A helical surface that mixes alanines, leucines and an exposed phenylalanine with charged and polar groups poses a double problem: a binder has to cover the nonpolar patches while finding partners for the polar atoms between them. Here that surface belonged to a VbhA family antitoxin protein from Micrococcaceae, possibly a single domain of it, and the binder was a 94-residue helical minibinder. All structures and binding effects below, however plausible, were computed and not measured.

Target: MSTLKNKSGLTEAEVQSAVEFADAAQYLAGGCTSERARDLSREVLRGNMDADEAVEIRLAEILATGK

Starting design: EKLILIFFFSFKGFFKLLKAIVNLKRIVRRAKSTSSSSSRKKYSREIRRAIKDVKKAFKEVIDEIEDDDDEELAKKLKRAEKVAIVHALDNNND

Modelled complex:
């Protein structure tokens, strides 16, 4: 477990654990998560990006590209 | 994890949250299957409404869990709430 804390107060181990929890919830809803979504999620959990900002970024990408 | 599945069947709030996430994923999947960006952009309002429903459902579940004094689970769900919508937007079946 890393002793260094991100801007959010979470260690890298805590960030990884939260991503895995969110992946499990996604699985229950019938899907899987892309690495792009995981990248954005880690930045949010680190405190480097606002959660609403991450959503707007991904939504804009999806609407523009279909991916 | 299997523990999340057990919670969904044990609490009404979890069931409502699951339904909201499934609905969001369904609408996003439909938008992604649309071939032109102009046609996809017409889904924006419907997607944003579904996002709002997911946020509302998360608040209800977190409130239920805090009422049960399970602070550790509430912390995990608050962290998950921050990122669950981004994860739900990526309906990758690969």

With Ile4Val/Arg79Gly, the predicted interaction with the target was essentially unaffected. In the binder's first helix, Val4 kept target Phe21 and exchanged Leu28 for Ala24. In the fourth, Gly79 only grazed target Ala18, where the arginine had rested. Neither original side chain seemed essential, and the starting design stayed.

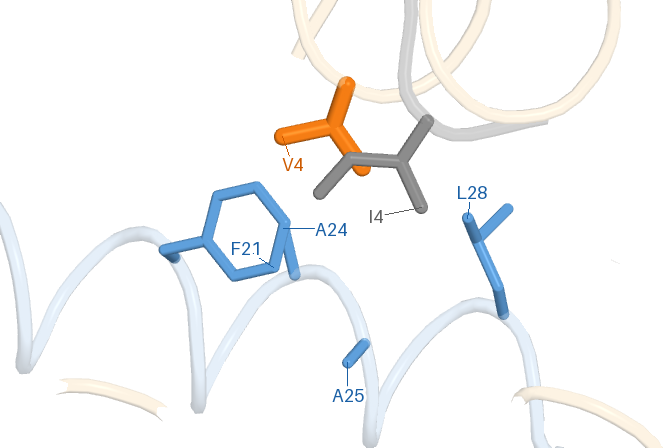
Ile4Val near target Phe21, Ala24 and Leu28, with the old side chain gray, the new one orange and target residues blue, as in all close-ups. Each close-up shows one of several predicted models, with close polar atoms joined by dashes; the discussion ignores those that don't recur across predictions.

If Ile4Pro/Leu18Met were made, binding would probably be little changed. Pro4 let go of target Phe21 and Leu28, while Met18, in the second helix, reached Leu28 as well as Ala29. The methionine may have offset the loss, but neither edit was kept.

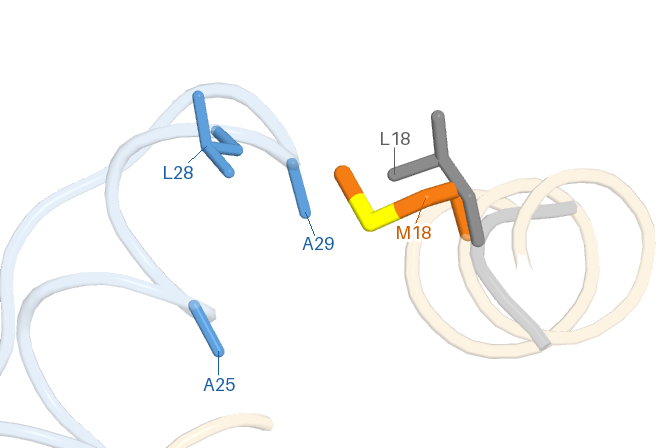
Leu18Met beside target Ala25, Leu28 and Ala29.

The Leu5Met/Leu77Gln/Ala80Met edits reduced predicted affinity. Met5 lost target Leu28, and polar Gln77 left the Phe21 ring that the leucine had covered. Met80 spread over target Ala18, Phe21 and Ala22, but this apparently did not make up for the lost nonpolar packing.

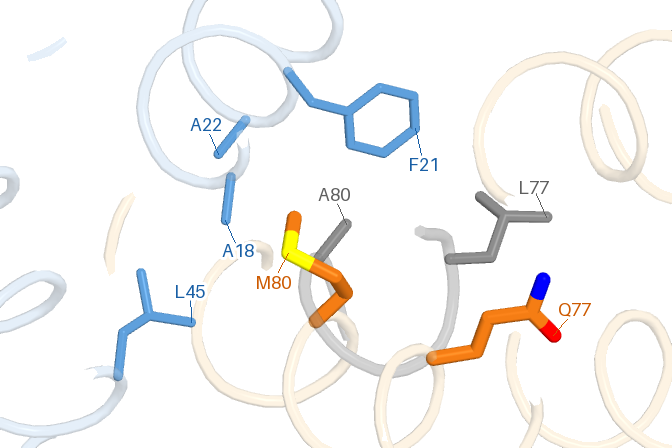
Ala80Met and Leu77Gln with target Ala18, Phe21, Ala22 and Leu45.

The Glu1Ser/Ala88Ser variant engaged the target more strongly in the model than the starting design did. Binder position 1 made no stable contact in either form. In the fourth helix, Ala88 had merely brushed target Gln26, whereas the serine hydroxyl hydrogen-bonded to it. Pairing that amide at little cost in bulk was the likelier source of the gain. Both edits were carried forward.

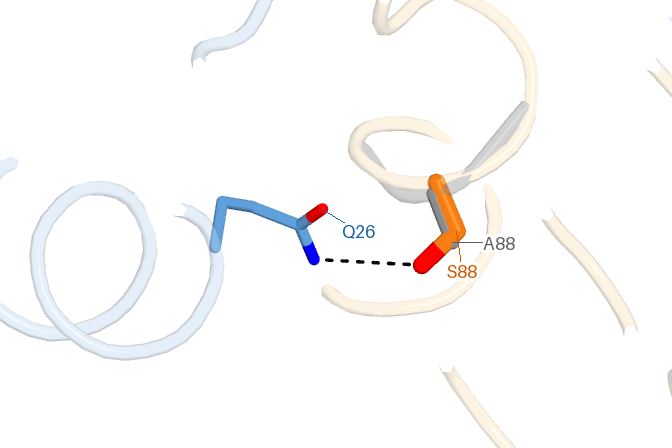
Ala88Ser next to target Gln26.

Lys41Arg/Arg48Glu was predicted to associate about as readily as the best design so far. In the third helix, Arg41 lost a faint touch on target Leu63, and Glu48 gave up both a salt bridge to Glu56 and packing on Leu59. That this charge reversal was tolerated was surprising, although new packing by binder Leu5 and Phe8 may have compensated. The edits were not kept.

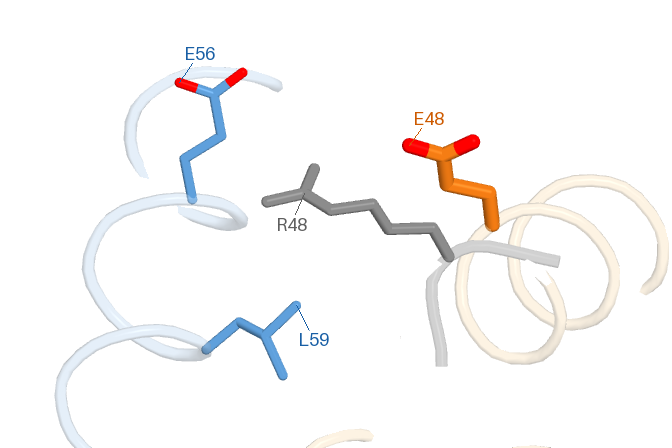
Arg48Glu with target Glu56 and Leu59.

With Arg48Val/Val86Ser, the modelled interaction suffered. Val48 could not pair with target Glu56 and scarcely reached Leu59. Binder Val86 had lain against target Leu40 and Arg58, while the smaller, polar serine only skimmed Leu40 and Val55. Since the Arg48 contacts had just proved dispensable, the loss of nonpolar bulk at 86 was the stronger suspect.

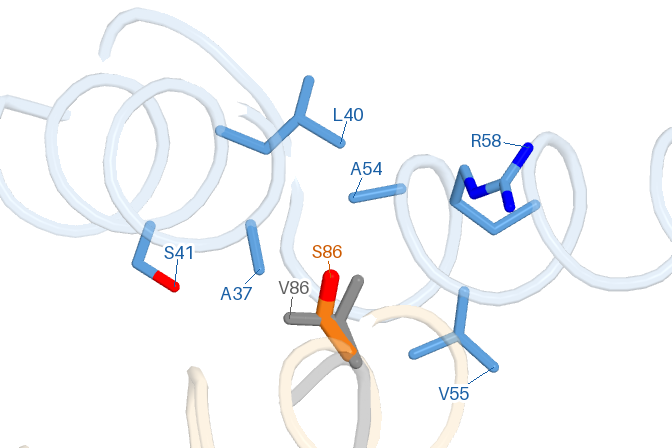
Val86Ser among target Ala37, Leu40, Ser41, Ala54, Val55 and Arg58.

If Leu18Ile/Arg48Leu/Ile85Leu were made, binding would probably be compromised. Ile18 loosened on target Ala29, Leu85 loosened on Val55, and Leu48 lost the Glu56 salt bridge and most of its contact with Leu59. The two isomer swaps suggested that branching mattered as well as hydrophobicity, though no edit could be blamed alone.

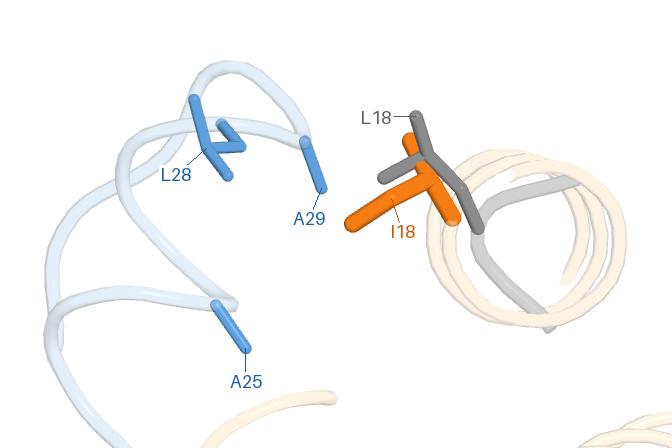
Leu18Ile against target Ala25, Leu28 and Ala29.

The Lys25Arg/Asn92Pro edits enhanced predicted affinity. Arg25, in the second helix, kept the hydrogen bond to target Gln26 and traded packing on Ala29 for a loop, touching Gly31 and bonding to the Cys32 backbone. In the binder's tail, Asn92 had hardly met target Cys32, but Pro92 settled on Cys32 and Thr33. Its rigid ring may have steadied the tail there. Both edits were carried forward.

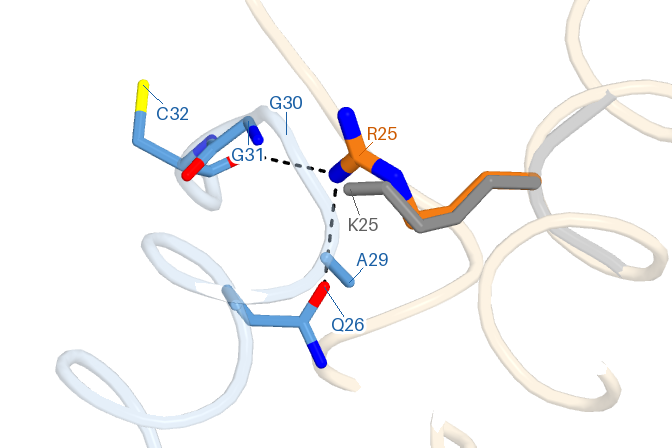
Lys25Arg with target Gln26, Ala29, Gly31 and Cys32.

The Lys2Arg/Asn93Phe variant was expected to engage the target about as strongly as the best design so far. Binder position 2 remained out of contact, while Phe93 gained packing on target Cys32. An extra contact so near the chain end was perhaps too mobile to count, and the pair was set aside.

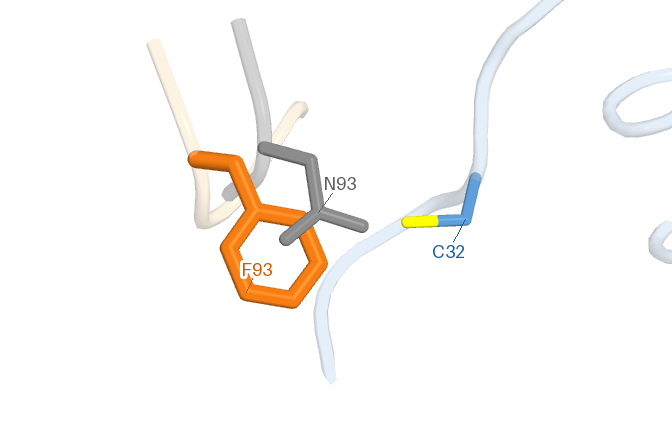
Asn93Phe beside target Cys32.

Arg25Lys/Lys59Gln/Ala84Gln associated more readily in the prediction than the best design so far. The restored Lys25 held target Gln26 but released the loop, and binder position 59 had no lasting contact before or after. Gln84, replacing an alanine that only grazed target Gln26, packed on Ala22 and hydrogen-bonded to its backbone. Nearby, binder Val86 gained target Ser41, and His87 added packing on Asp23 and Arg38. A better-seated fourth helix was the plausible explanation, and all three edits were retained.

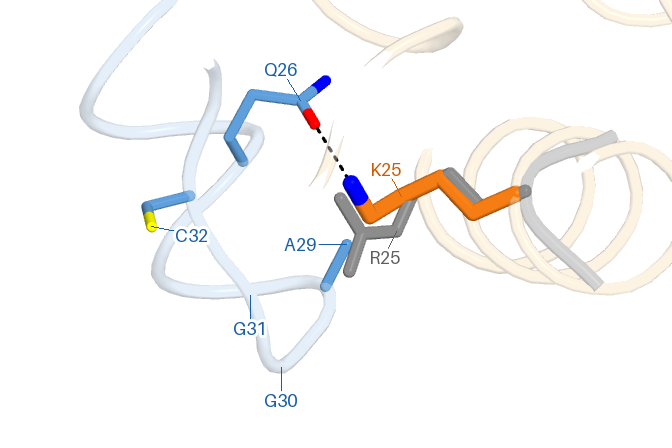
Arg25Lys with target Gln26, Ala29, Gly31 and Cys32.

With Phe8Leu/Lys25Arg, the computed interaction was about the same. Leu8 covered target Phe21 as the phenylalanine had, and Arg25 regained Gly31 and the Cys32 backbone without evident benefit. This suggested that either basic residue served at 25, and that the earlier gain with Lys25Arg/Asn92Pro owed more to the proline. Neither edit was adopted.

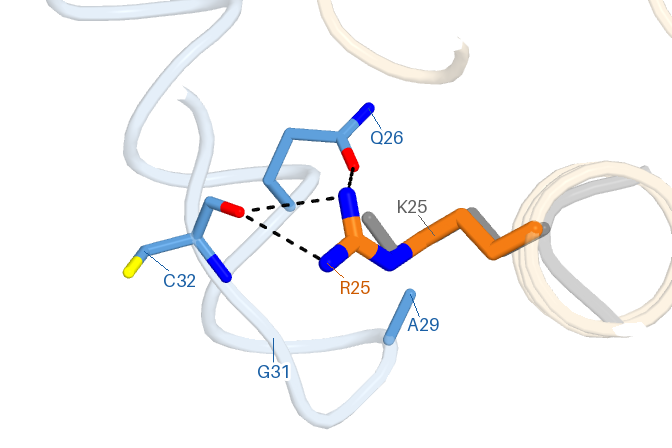
Lys25Arg near target Gln26, Ala29, Gly31 and Cys32.

If Leu18Met/Arg40Ala were made, binding would probably be weakened. Met18 kept target Leu28 and Ala29 and added Ala25, but Ala40 touched nothing. Binder Arg40 had hydrogen-bonded to the backbone of target Ile62, Leu63 and Ala64 and packed on Leu63, Thr65 and Gly66. A guanidinium suits the free carbonyls at the end of a helix, so its removal was the likely cause, especially as Met18 had been tolerated before.

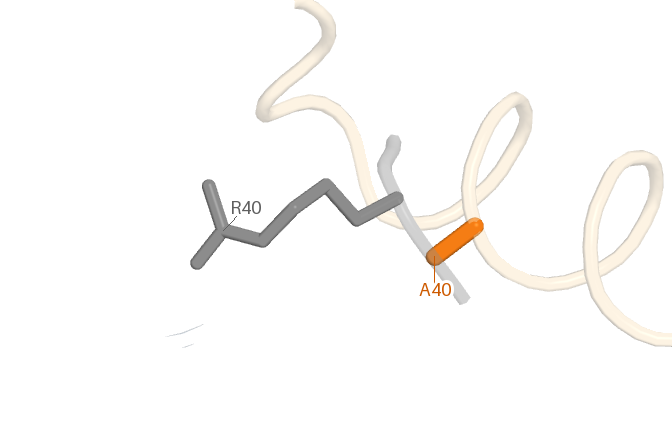
Arg40Ala, with the previous binder superimposed on the new pose and no target residue near enough to draw.

The Arg48Lys/Asn91His edits lowered predicted affinity. Despite keeping the charge, Lys48 held neither target Glu56 nor Leu59, and His91 lost the asparagine's slight contact with Gly31 and Cys32. Binder Val28 and Ser37 also slipped off target Ile62 and Ala64. Because Glu48 had been tolerated, the missing salt bridge alone was not a convincing explanation.

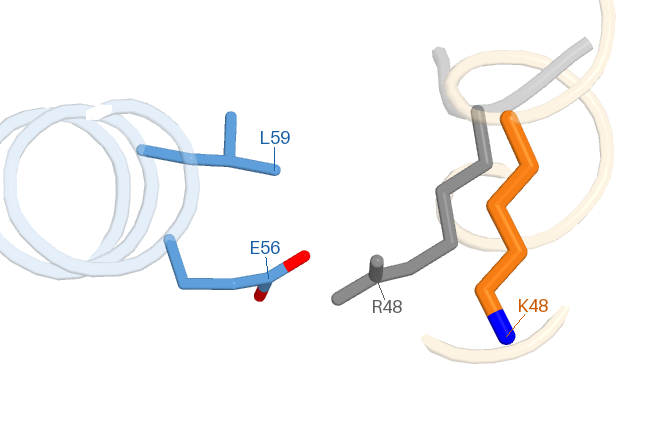
Arg48Lys with target Glu56 and Leu59.

The Lys55Glu/Asn93Ser variant engaged the target less strongly in the model than the best design so far did. Binder Lys55 had formed a salt bridge with target Asp52, which a glutamate would tend to repel, and Ser93 gave up only a marginal touch on Cys32. Binder Lys82 took over Asp52, but Val83 and Val86 lost packing, so the charge reversal may have shifted the fourth helix.

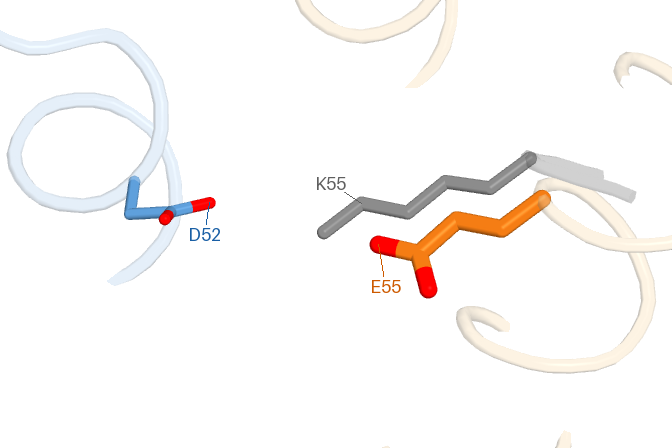
Lys55Glu and target Asp52.

Arg79Ile/Leu89Met was computed to associate about as readily as the best design so far. Ile79 stayed on target Leu10 without the arginine's salt bridge to Glu14, and Met89 added Ile62 to the leucine's contacts with Arg58 and Leu59. The effects may have cancelled or both been small, and the edits were not carried forward.

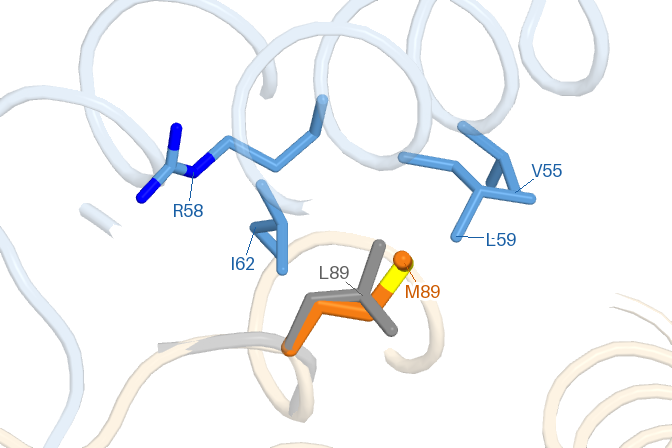
Leu89Met against target Val55, Arg58, Leu59 and Ile62.

With Arg40Ser/Phe58Leu, the predicted interaction suffered. Binder position 58 made no steady contact in either form, while Ser40 lost all of the arginine's hold on the end of the target's last helix. Serine can donate a hydrogen bond but was presumably too short, which agreed with the alanine result.

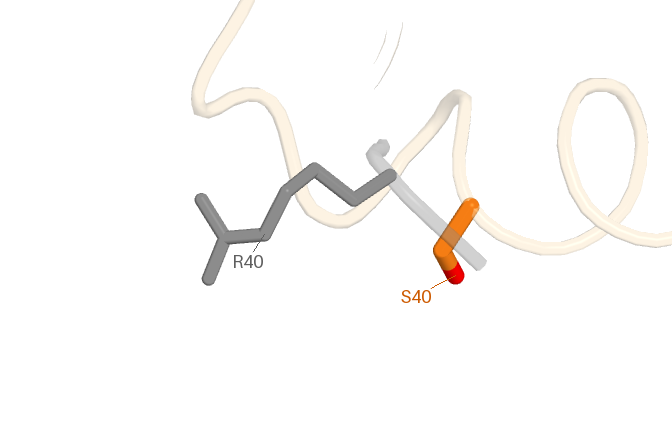
Arg40Ser, with the earlier binder overlaid on the new pose and no target residue within drawing range.

If Phe7Trp/Ala80Ser were made, binding would probably be impaired. Trp7 newly reached target Phe21, and Ser80 still lay against that ring, but binder Val86 lost target Ser41 and His87 lost packing on Asp23 and Arg38. A hydroxyl on a nonpolar face or crowding by the indole might have been responsible; the contacts did not settle which.

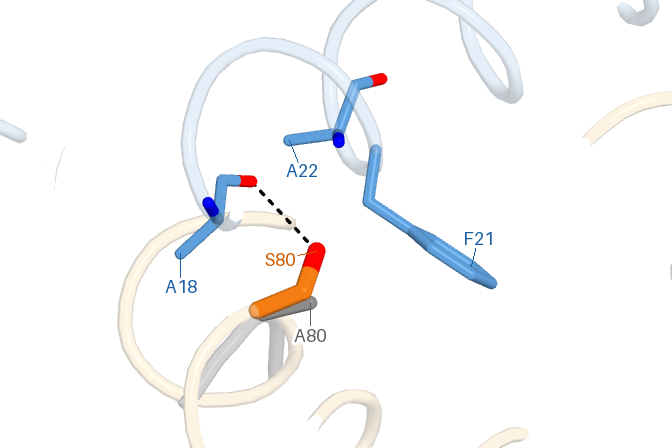
Ala80Ser beside target Ala18, Phe21 and Ala22.

The Ile21Leu/Val28Tyr/Asn91His edits sharply reduced predicted affinity. Binder Leu21 only brushed target Ala29, where the isoleucine had packed, and His91 moved from Gly31 and Cys32 to Lys67. Tyr28 kept target Ile62 and hydrogen-bonded to Arg58, while binder Asp90 lost its salt bridge to that arginine and His87 and Pro92 lost contacts with target Thr33. The bulky tyrosine may have displaced the tail, although His91 had also appeared in an earlier weaker design.

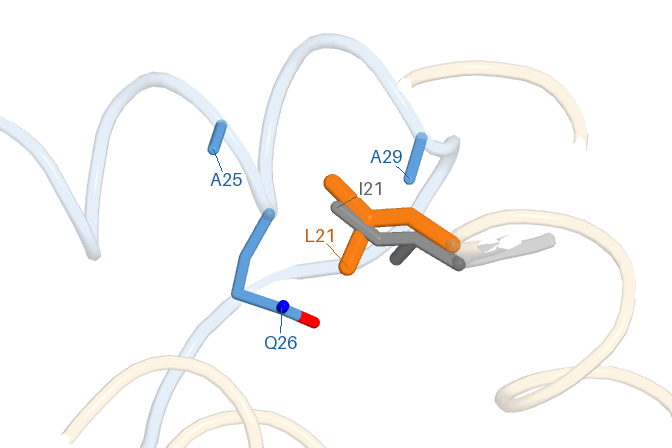
Ile21Leu with target Ala25, Gln26 and Ala29.

The Ser1Glu/Gln84Ala/Ser88Ala variant was predicted to engage the target far less strongly than the best design so far did. Binder position 1 again touched nothing. The alanines removed the hydrogen bonds to the target's Ala22 backbone and Gln26 side chain, and neighbouring Val86 and His87 lost packing. This reversal supported the value of Gln84 and Ser88 together, without separating their shares.

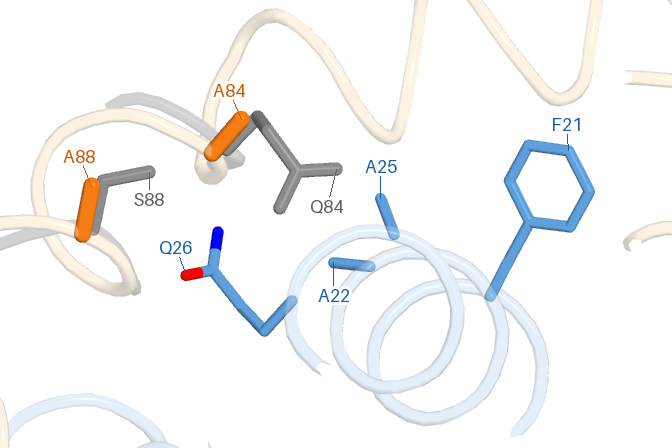
Gln84Ala and Ser88Ala with target Phe21, Ala22, Ala25 and Gln26.

The best design overall carried Glu1Ser/Lys59Gln/Ala84Gln/Ala88Ser/Asn92Pro. It was predicted to bind far better than the starting design, with a confidently modelled interface.

Final design: SKLILIFFFSFKGFFKLLKAIVNLKRIVRRAKSTSSSSSRKKYSREIRRAIKDVKKAFQEVIDEIEDDDDEELAKKLKRAEKVQIVHSLDNPND

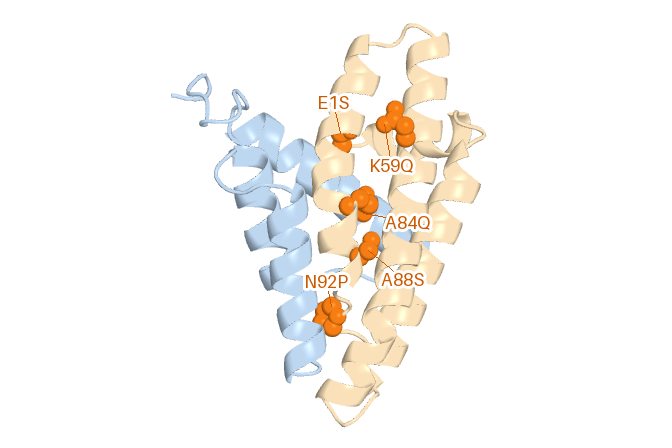
The final complex, with the target pale blue, the binder pale orange and side chains that differ from the start as orange spheres.

The predictions favored a binder whose fourth helix combined nonpolar packing with well-placed hydrogen bonds: Gln84 to the backbone of target Ala22, Ser88 to Gln26, and the never-edited His87 to Asp23, Thr33 and Ser41. Around these, they favored nonpolar Leu77 and Ala80 on target Phe21, branched Ile85 and Val86 on Val55 and Leu40, and Leu18 and Ile21 on Ala29. Pro92 suited the target's Cys32 loop, with Asp90 paired to target Arg58. Long basic side chains were preferred at binder 40, for the target's helix end, and at 55, for Asp52; arginine was the safest choice at 48, on mixed evidence.

Binder positions 4, 8, 25, 79, 89 and 93 appeared more forgiving. The changes to avoid, all inferred from combined edits, were shortening Arg40, placing an acid opposite target Asp52, making binder 77, 80 or 86 polar, introducing Tyr28 or His91, and returning 84 and 88 to alanine.